# Substitutions in a minibinder against an archaeal protein adenylyltransferase

A leucine at the start of one target helix marks the center of this site, where the first and fourth helices of a 94-residue minibinder meet it. Hydrophobic neighbors surround it, with charged residues, a strand and a loop farther out. The target is a protein adenylyltransferase, possibly a single domain, from unclassified Candidatus Micrarchaeota. All structures and binding outcomes here are predictions, with no measurements behind them.

Target sequence: MDRLASKLAPVFRQFGVTRASIFGSWARGEQKKCSDVDLLAEIPGSLLDVARLELAAEKRLRKSVDVLTYGGIDPLLKNRILGEEVRII

Starting binder: MSEEYEEARREELRELKRAVKVILRQLAARDPEIRRFAREAAAYYADPDDLDLLNPEILEELYEIFEDKREDRFAEYFEELEEIYRRYEALEAQ

Here is the predicted structure of the unmutated complex.
């Protein structure tokens, strides 16, 4: 967790990320070395900005990163996803 | 055209292609009915070296999904998809 947070800190600063967590296999400790990093993020701007964040994060981690926004989740699914998230900022 | 211009153009195309994938992921997270289609479409956009964003069959299906669901919060995603497409066409016209 701290290694992900330290590597992503410059990217989070660049894109104005105010809240970020992991979910999925990395949050459950079920990840393999090649597993995608599922990142939940609060970011201002458009989905193009989310795409830029995703690409920048992939360069820093040298892993595939899938970014999902808090505001984009259906309220019915939000409790499930938030129930497994592990905060990194 | 300079190499710096072409590199910037390719970078923007990569960003636009990634944005379509992000939109598909957001839709799949919000609506299980779209999830199968979103996975199939995401595979089309998985190759970072393939910068062709305009698969007419995928775009037509996305448009039909948005028409079916435009009443809810999908309107913002539809507007963003249209902007991505507009920017893509502008880059191709150069």
């Amino acid at each position: 967790m701290d290694r992900l947070a330290s590597k992503l800190a410059p990217v989070f600063r660049q894109f104005g990320v105010t809240r970020a967590s992991i979910f999925g296999s990395w949050a459950r400790g079920e990840q393999k070395k090649c597993s995608d990093v599922d990142l939940l993020a609060e970011i201002p701007g458009s989905l193009l900005d989310v795409a830029r964040l995703e690409l920048a994060a992939e360069k820093r981690l040298r892993k595939s990163v899938d970014v999902l926004t808090y505001g984009g989740i259906d309220p019915l699914l939000k409790n499930r996803i938030l129930g497994e998230e592990v905060r990194i900022i | 055209m300079s190499e710096e211009y072409e590199e910037a153009r390719r970078e923007e195309l990569r960003e636009l292609k990634r944005a379509v994938k992000v939109i598909l992921r957001q839709l799949a997270a919000r609506d299980p009915e779209i999830r199968r289609f979103a996975r199939e479409a995401a595979a089309y956009y998985a190759d970072p070296d393939d910068l062709d964003l305009l698969n007419p069959e995928i775009l037509e299906e996305l448009y039909e999904i948005f028409e079916d669901k435009r009443e809810d919060r999908f309107a913002e995603y539809f507007e963003e998809l249209e902007e991505i497409y507009r920017r893509y066409e502008a880059l191709e016209a150069q």

Substitutions are always in the binder. Each design is compared with the parent sequence, the best one so far, which is replaced only when a design ranks higher.

## Glu15Met

Binder Glu15, in the first helix, forms a salt bridge with target Arg52. The design ranks lower. Methionine lies against target Leu48, Arg52 and Leu55, but the added hydrophobic contact apparently does not repay the lost charge pair.

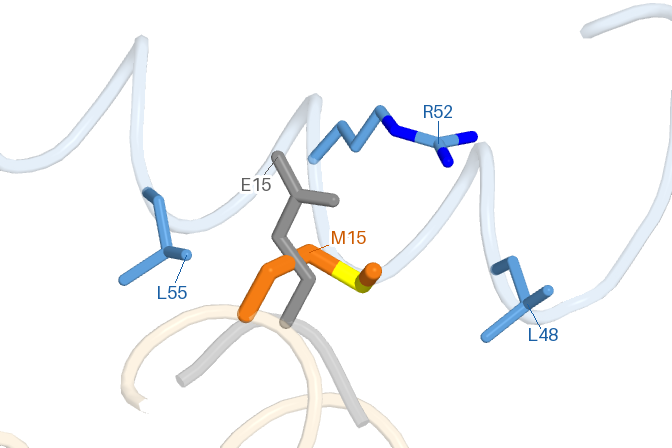
Glu15Met beside target Leu48, Arg52 and Leu55, with the old side chain gray, the new one orange and target residues blue. In every panel, a dashed line is a polar contact in that particular model; the discussion ignores those that don't recur across predictions.

## Glu15Ile/Arg18Glu

Along with Glu15, this design replaces binder Arg18, which rests on target Ala51 and Leu55 and pairs with Glu54 and Glu58. It ranks below the parent sequence. Ile15 still touches target Arg52, without a salt bridge, and Glu18 puts a negative charge beside the target glutamates. Either mismatch could be responsible.

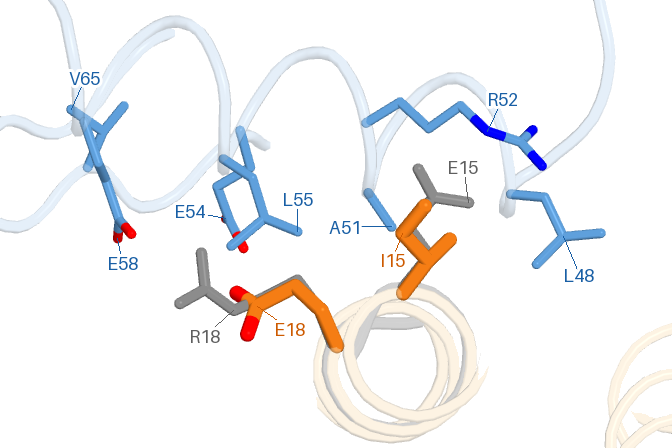
Glu15Ile/Arg18Glu near target Arg52, Glu54, Leu55 and Glu58.

## Arg18Leu/Ile23Leu/Arg30Leu

Leucine replaces Arg18 at the acidic patch, Ile23 against target Leu47, and Arg30, which hydrogen-bonds to the backbone of target Gly72. The design ranks far lower and has no reliable modelled pose. Losing the arginines' polar contacts is a plausible cause, though the three effects cannot be separated.

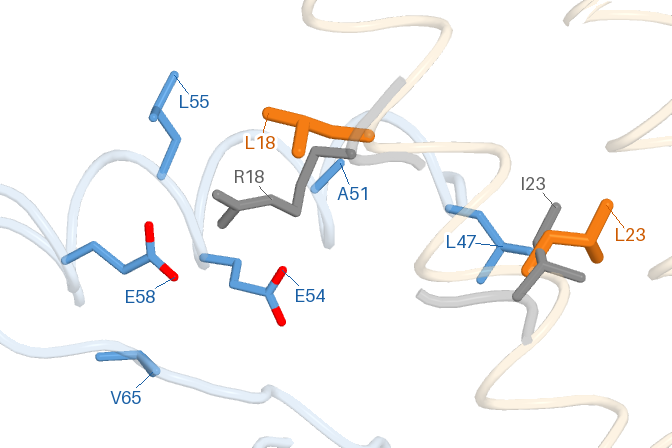
Arg18Leu and Ile23Leu near target Leu47, Glu54 and Glu58.

## Ile23Lys

Binder Ile23 makes a hydrophobic contact with target Leu47. Lysine here ranks far lower, and the binder's placement becomes uncertain. This single substitution suggests that a charge is poorly tolerated so near the central leucine.

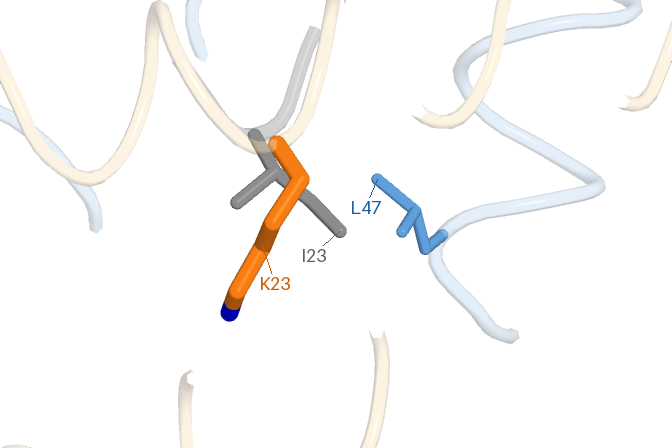
Ile23Lys beside target Leu47.

## Glu15Asp/Arg25Glu/Arg30Pro

Binder Arg25 forms salt bridges with target Glu54 and Asp66 and bonds to the Val67 backbone, while Glu15 and Arg30 reach target Arg52 and Gly72. The ranking falls steeply, with no dependable pose. Glu25 would face like charges, proline may distort the helix end, and aspartate shortens the reach toward Arg52.

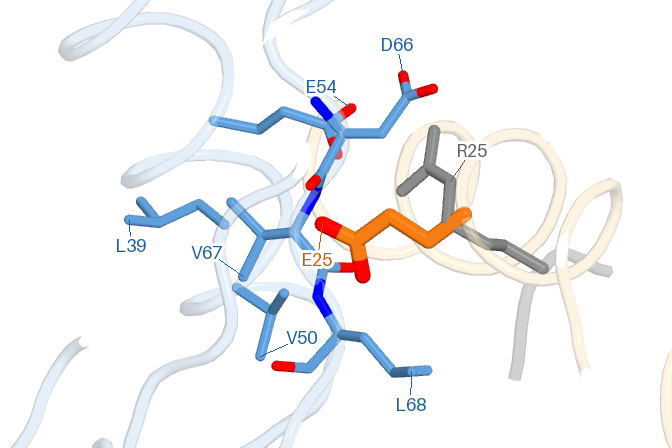
Arg25Glu, laid onto the earlier design's pose, near target Glu54, Asp66 and Val67.

## Val22Arg/Glu80Tyr

Binder Val22 nestles among target Leu47, Val50 and Ala51. Glu80, in the fourth helix, touches target Ser46 and hydrogen-bonds to the Leu47 backbone. The design ranks far lower and yields no trustworthy complex. Arginine is probably too large and polar for the valine's niche, and tyrosine removes a carboxylate suited to the start of a helix.

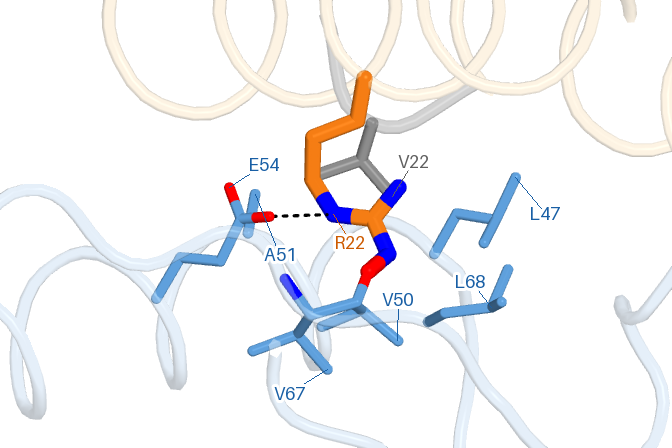
Val22Arg among target Leu47, Val50, Ala51 and Glu54.

## Arg18Phe/Ala29Val

Arg18 pairs with target Glu54 and Glu58, and binder Ala29 lies against target Leu68. Replacing both ranks far lower and leaves the binding mode unresolved. Phenylalanine cannot complement the acids, although a contribution from the branched valine is not excluded.

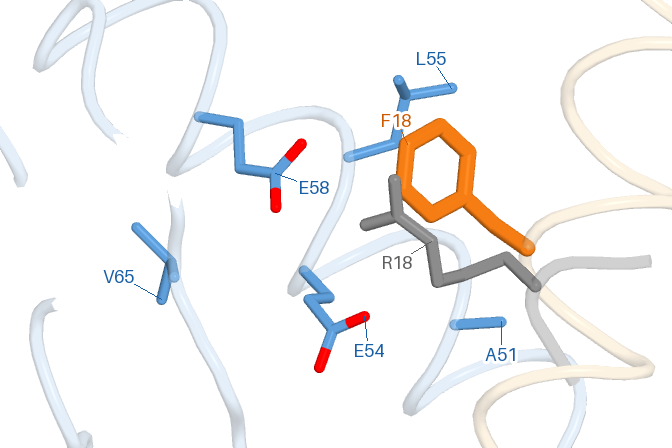
Arg18Phe near target Ala51, Glu54, Leu55 and Glu58.

## Glu11Ile/Arg73Ile

Neither binder Glu11, in the first helix, nor Arg73, in the fourth, has a steady target contact. The ranking is essentially unchanged. The isoleucines also stay unengaged, and a new contact between binder Arg14 and target Leu55 brings no evident benefit.

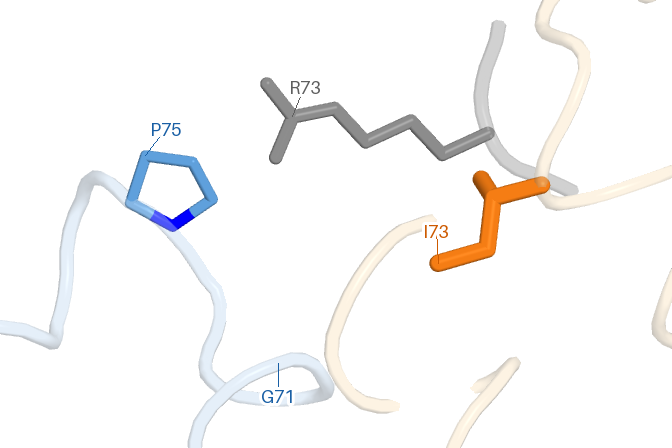
Arg73Ile near target Gly71 and Pro75.

## Leu16Phe/Arg87Phe

Binder Leu16 grazes target Leu48, and Arg87 sits near the like charge of target Arg52. Despite removing that possible repulsion, the design ranks far lower. No convincing pose emerges, so contacts cannot explain the result; the rings may crowd the interface or the binder's own helices.

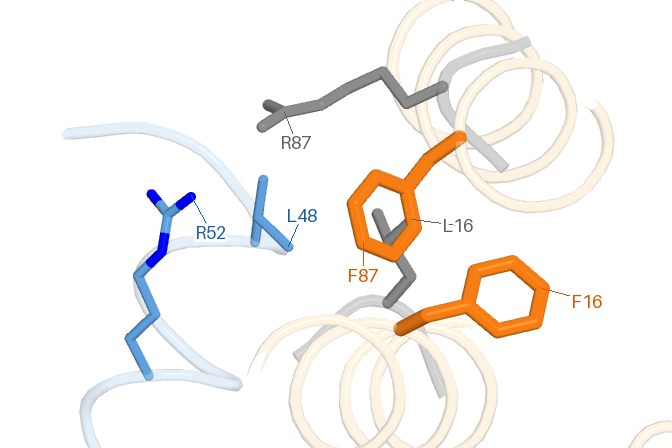
Leu16Phe/Arg87Phe beside target Leu48 and Arg52.

## Ala29Ile/Arg30Lys

At the end of the first helix, Ala29 touches target Leu68 and Arg30 bonds to the Gly72 backbone. This design ranks about level with the parent sequence. Ile29 meets target Asp74 instead, and Lys30 has no persistent contact. The arginine's hydrogen bond thus seems dispensable, at least alongside Ile29.

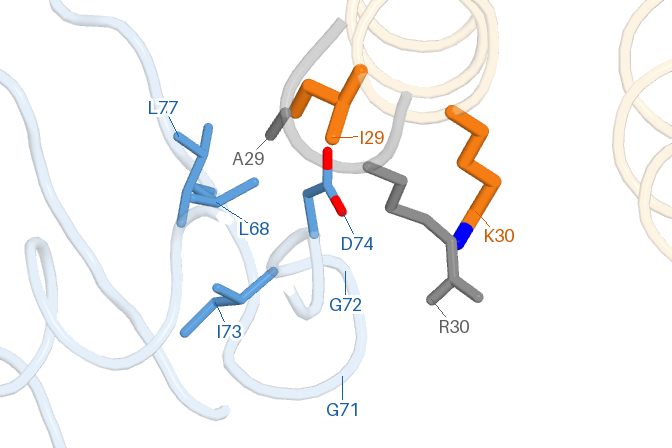
Ala29Ile/Arg30Lys near target Leu68, Gly72 and Asp74.

## Ala19Gly/Tyr77Leu

Binder Ala19 rests on target Leu48, and binder Tyr77 on target Leu47. The design ranks higher and becomes the parent sequence. Both smaller residues only brush the target, but binder Leu16 now lies against Leu48, Gln26 bonds to the Val67 backbone, and Pro32 reaches Asp74. Less bulk may let the helices settle more favorably, though neither substitution can be credited alone.

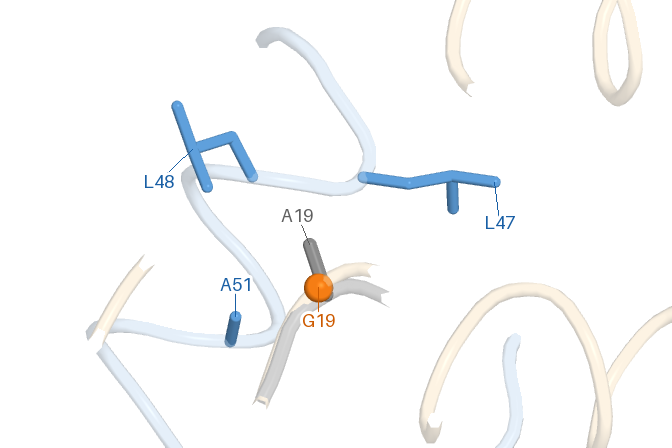
Ala19Gly near target Leu47, Leu48 and Ala51.

## Ile23Pro/Arg25Ala/Arg30Met

In the new parent sequence, Ile23 touches target Leu47, Arg25 bridges Glu54 and Asp66, and Arg30 bonds to the Gly71 backbone. A far lower ranking follows, without a credible pose. A mid-helix proline and the loss of the Arg25 salt bridges are both likely liabilities, and the role of Met30 is unknown.

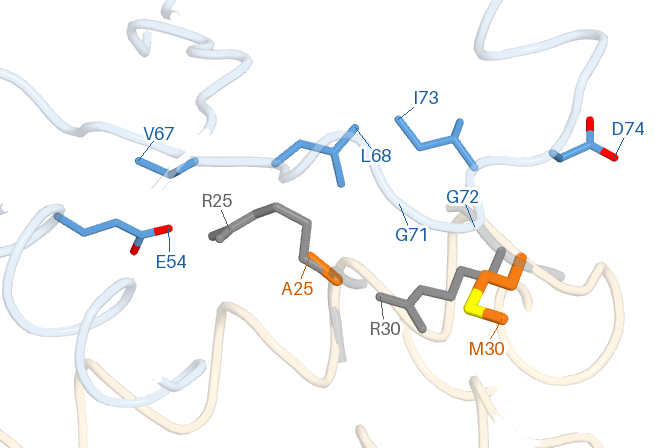
Arg25Ala and Arg30Met, laid onto the earlier design's pose, near target Glu54, Val67, Gly71 and Gly72.

## Ile34Tyr

Binder Ile34 lies in a loop and has no lasting contact with the target. Tyrosine ranks higher and is carried forward. It makes no steady contact either, while Ile23 loses its contact with target Leu47 and Gln26 its bond to Val67. The contacts do not account for the gain, which may arise within the binder's fold.

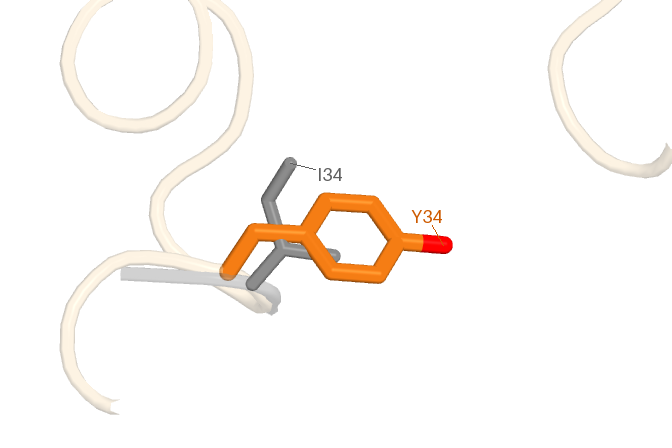
Ile34Tyr, with no target residue close enough to be drawn.

## Arg30His

Arg30 lies against target Gly72 and bonds to the Gly71 backbone. With histidine, the design ranks far lower. His30 contacts target Leu47 instead, as does binder Leu77, while Ala29 loses target Leu68 and Asp74 and Glu80 loses Ser46. Since lysine was tolerated in an earlier pair, the cause may be a shifted pose or the loss of a long, positive side chain, more than one missing bond.

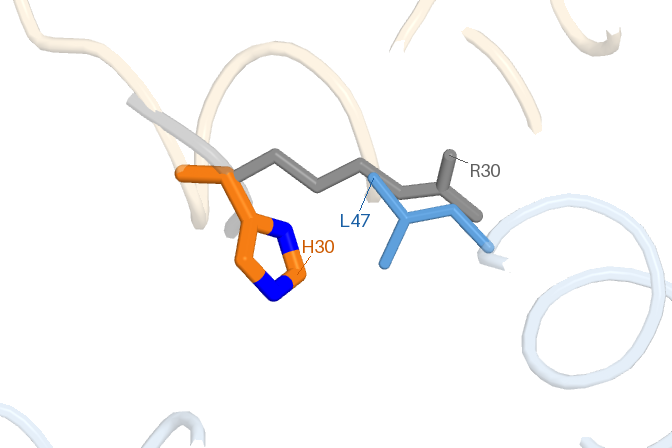
Arg30His near target Leu47, with the old binder laid onto the new pose.

## Asp72Glu

Binder Asp72, in the fourth helix, makes no regular contact with the target. The design ranks about the same and is not retained. Glu72 keeps the charge and stays off the interface. Binder Arg25 and Gln26 gain contacts with target Leu68, and Gln26 with the Val67 backbone, to no clear effect.

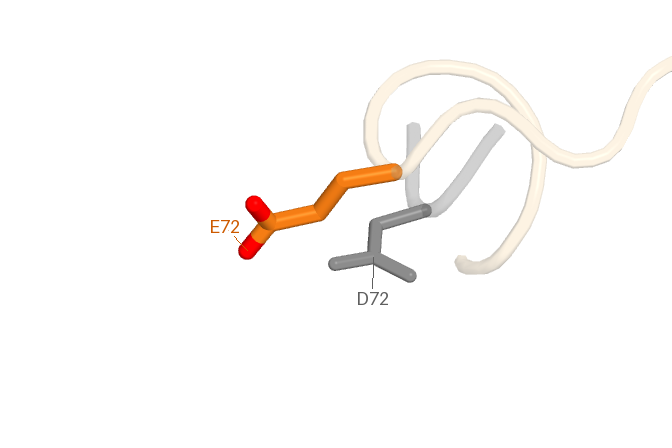
Asp72Glu, with no target residue close enough to be drawn.

## Gln26Glu/Asp72Glu/Glu80Asp

Asp72Glu is combined with changes at Gln26, which touches target Leu47 and hydrogen-bonds to Thr69, and at Glu80, which meets target Ser46 and Leu47. The design ranks higher and is adopted. Glu26 bonds to both the side chain and backbone of Thr69, and Asp80 keeps the Leu47 backbone bond. Binder Ile23 returns to Leu47, and Arg25 touches Leu68. Asp72Glu alone was neutral, so the gain probably involves position 26, position 80 or both, perhaps through a carboxylate's fit to a backbone amide.

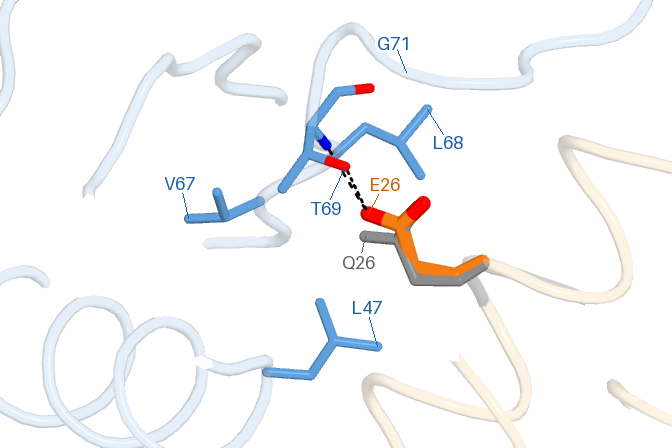
Gln26Glu near target Leu47, Val67, Leu68 and Thr69.

## Final design

The best design carries Ala19Gly/Gln26Glu/Ile34Tyr/Asp72Glu/Tyr77Leu/Glu80Asp. It ranks far higher than the starting binder, and its interface is predicted with confidence.

Final sequence: MSEEYEEARREELRELKRGVKVILRELAARDPEYRRFAREAAAYYADPDDLDLLNPEILEELYEIFEDKREERFAELFEDLEEIYRRYEALEAQ

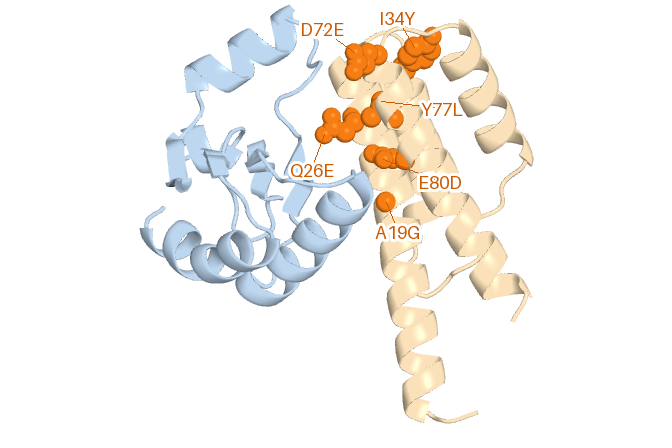
The final complex, with the target pale blue, the binder pale orange and side chains that differ from the start as orange spheres.

## What the target wants from a binder

The predictions favor modestly sized hydrophobic residues at the center: binder Val22 and Ile23 against target Leu47, and Leu16 against Leu48. Around these they favor complementary charges, with Glu15 facing target Arg52, Arg18 facing Glu54 and Glu58, and Arg25 facing Glu54 and Asp66.

In the best model, binder Glu26 hydrogen-bonds to target Thr69 and Asp80 to the Leu47 backbone, while Ala29 and Arg30 meet the stretch from Leu68 to Asp74. Reduced bulk at binder positions 19 and 77 is favored as a pair, as is tyrosine at 34, away from the interface.

Among single substitutions, the predictions disfavor lysine at 23, histidine at 30 and methionine at 15. Combined substitutions also argue, less directly, against removing or reversing the charges at 18 and 25, placing proline in the first helix, or adding bulk at 16, 22, 80 and 87.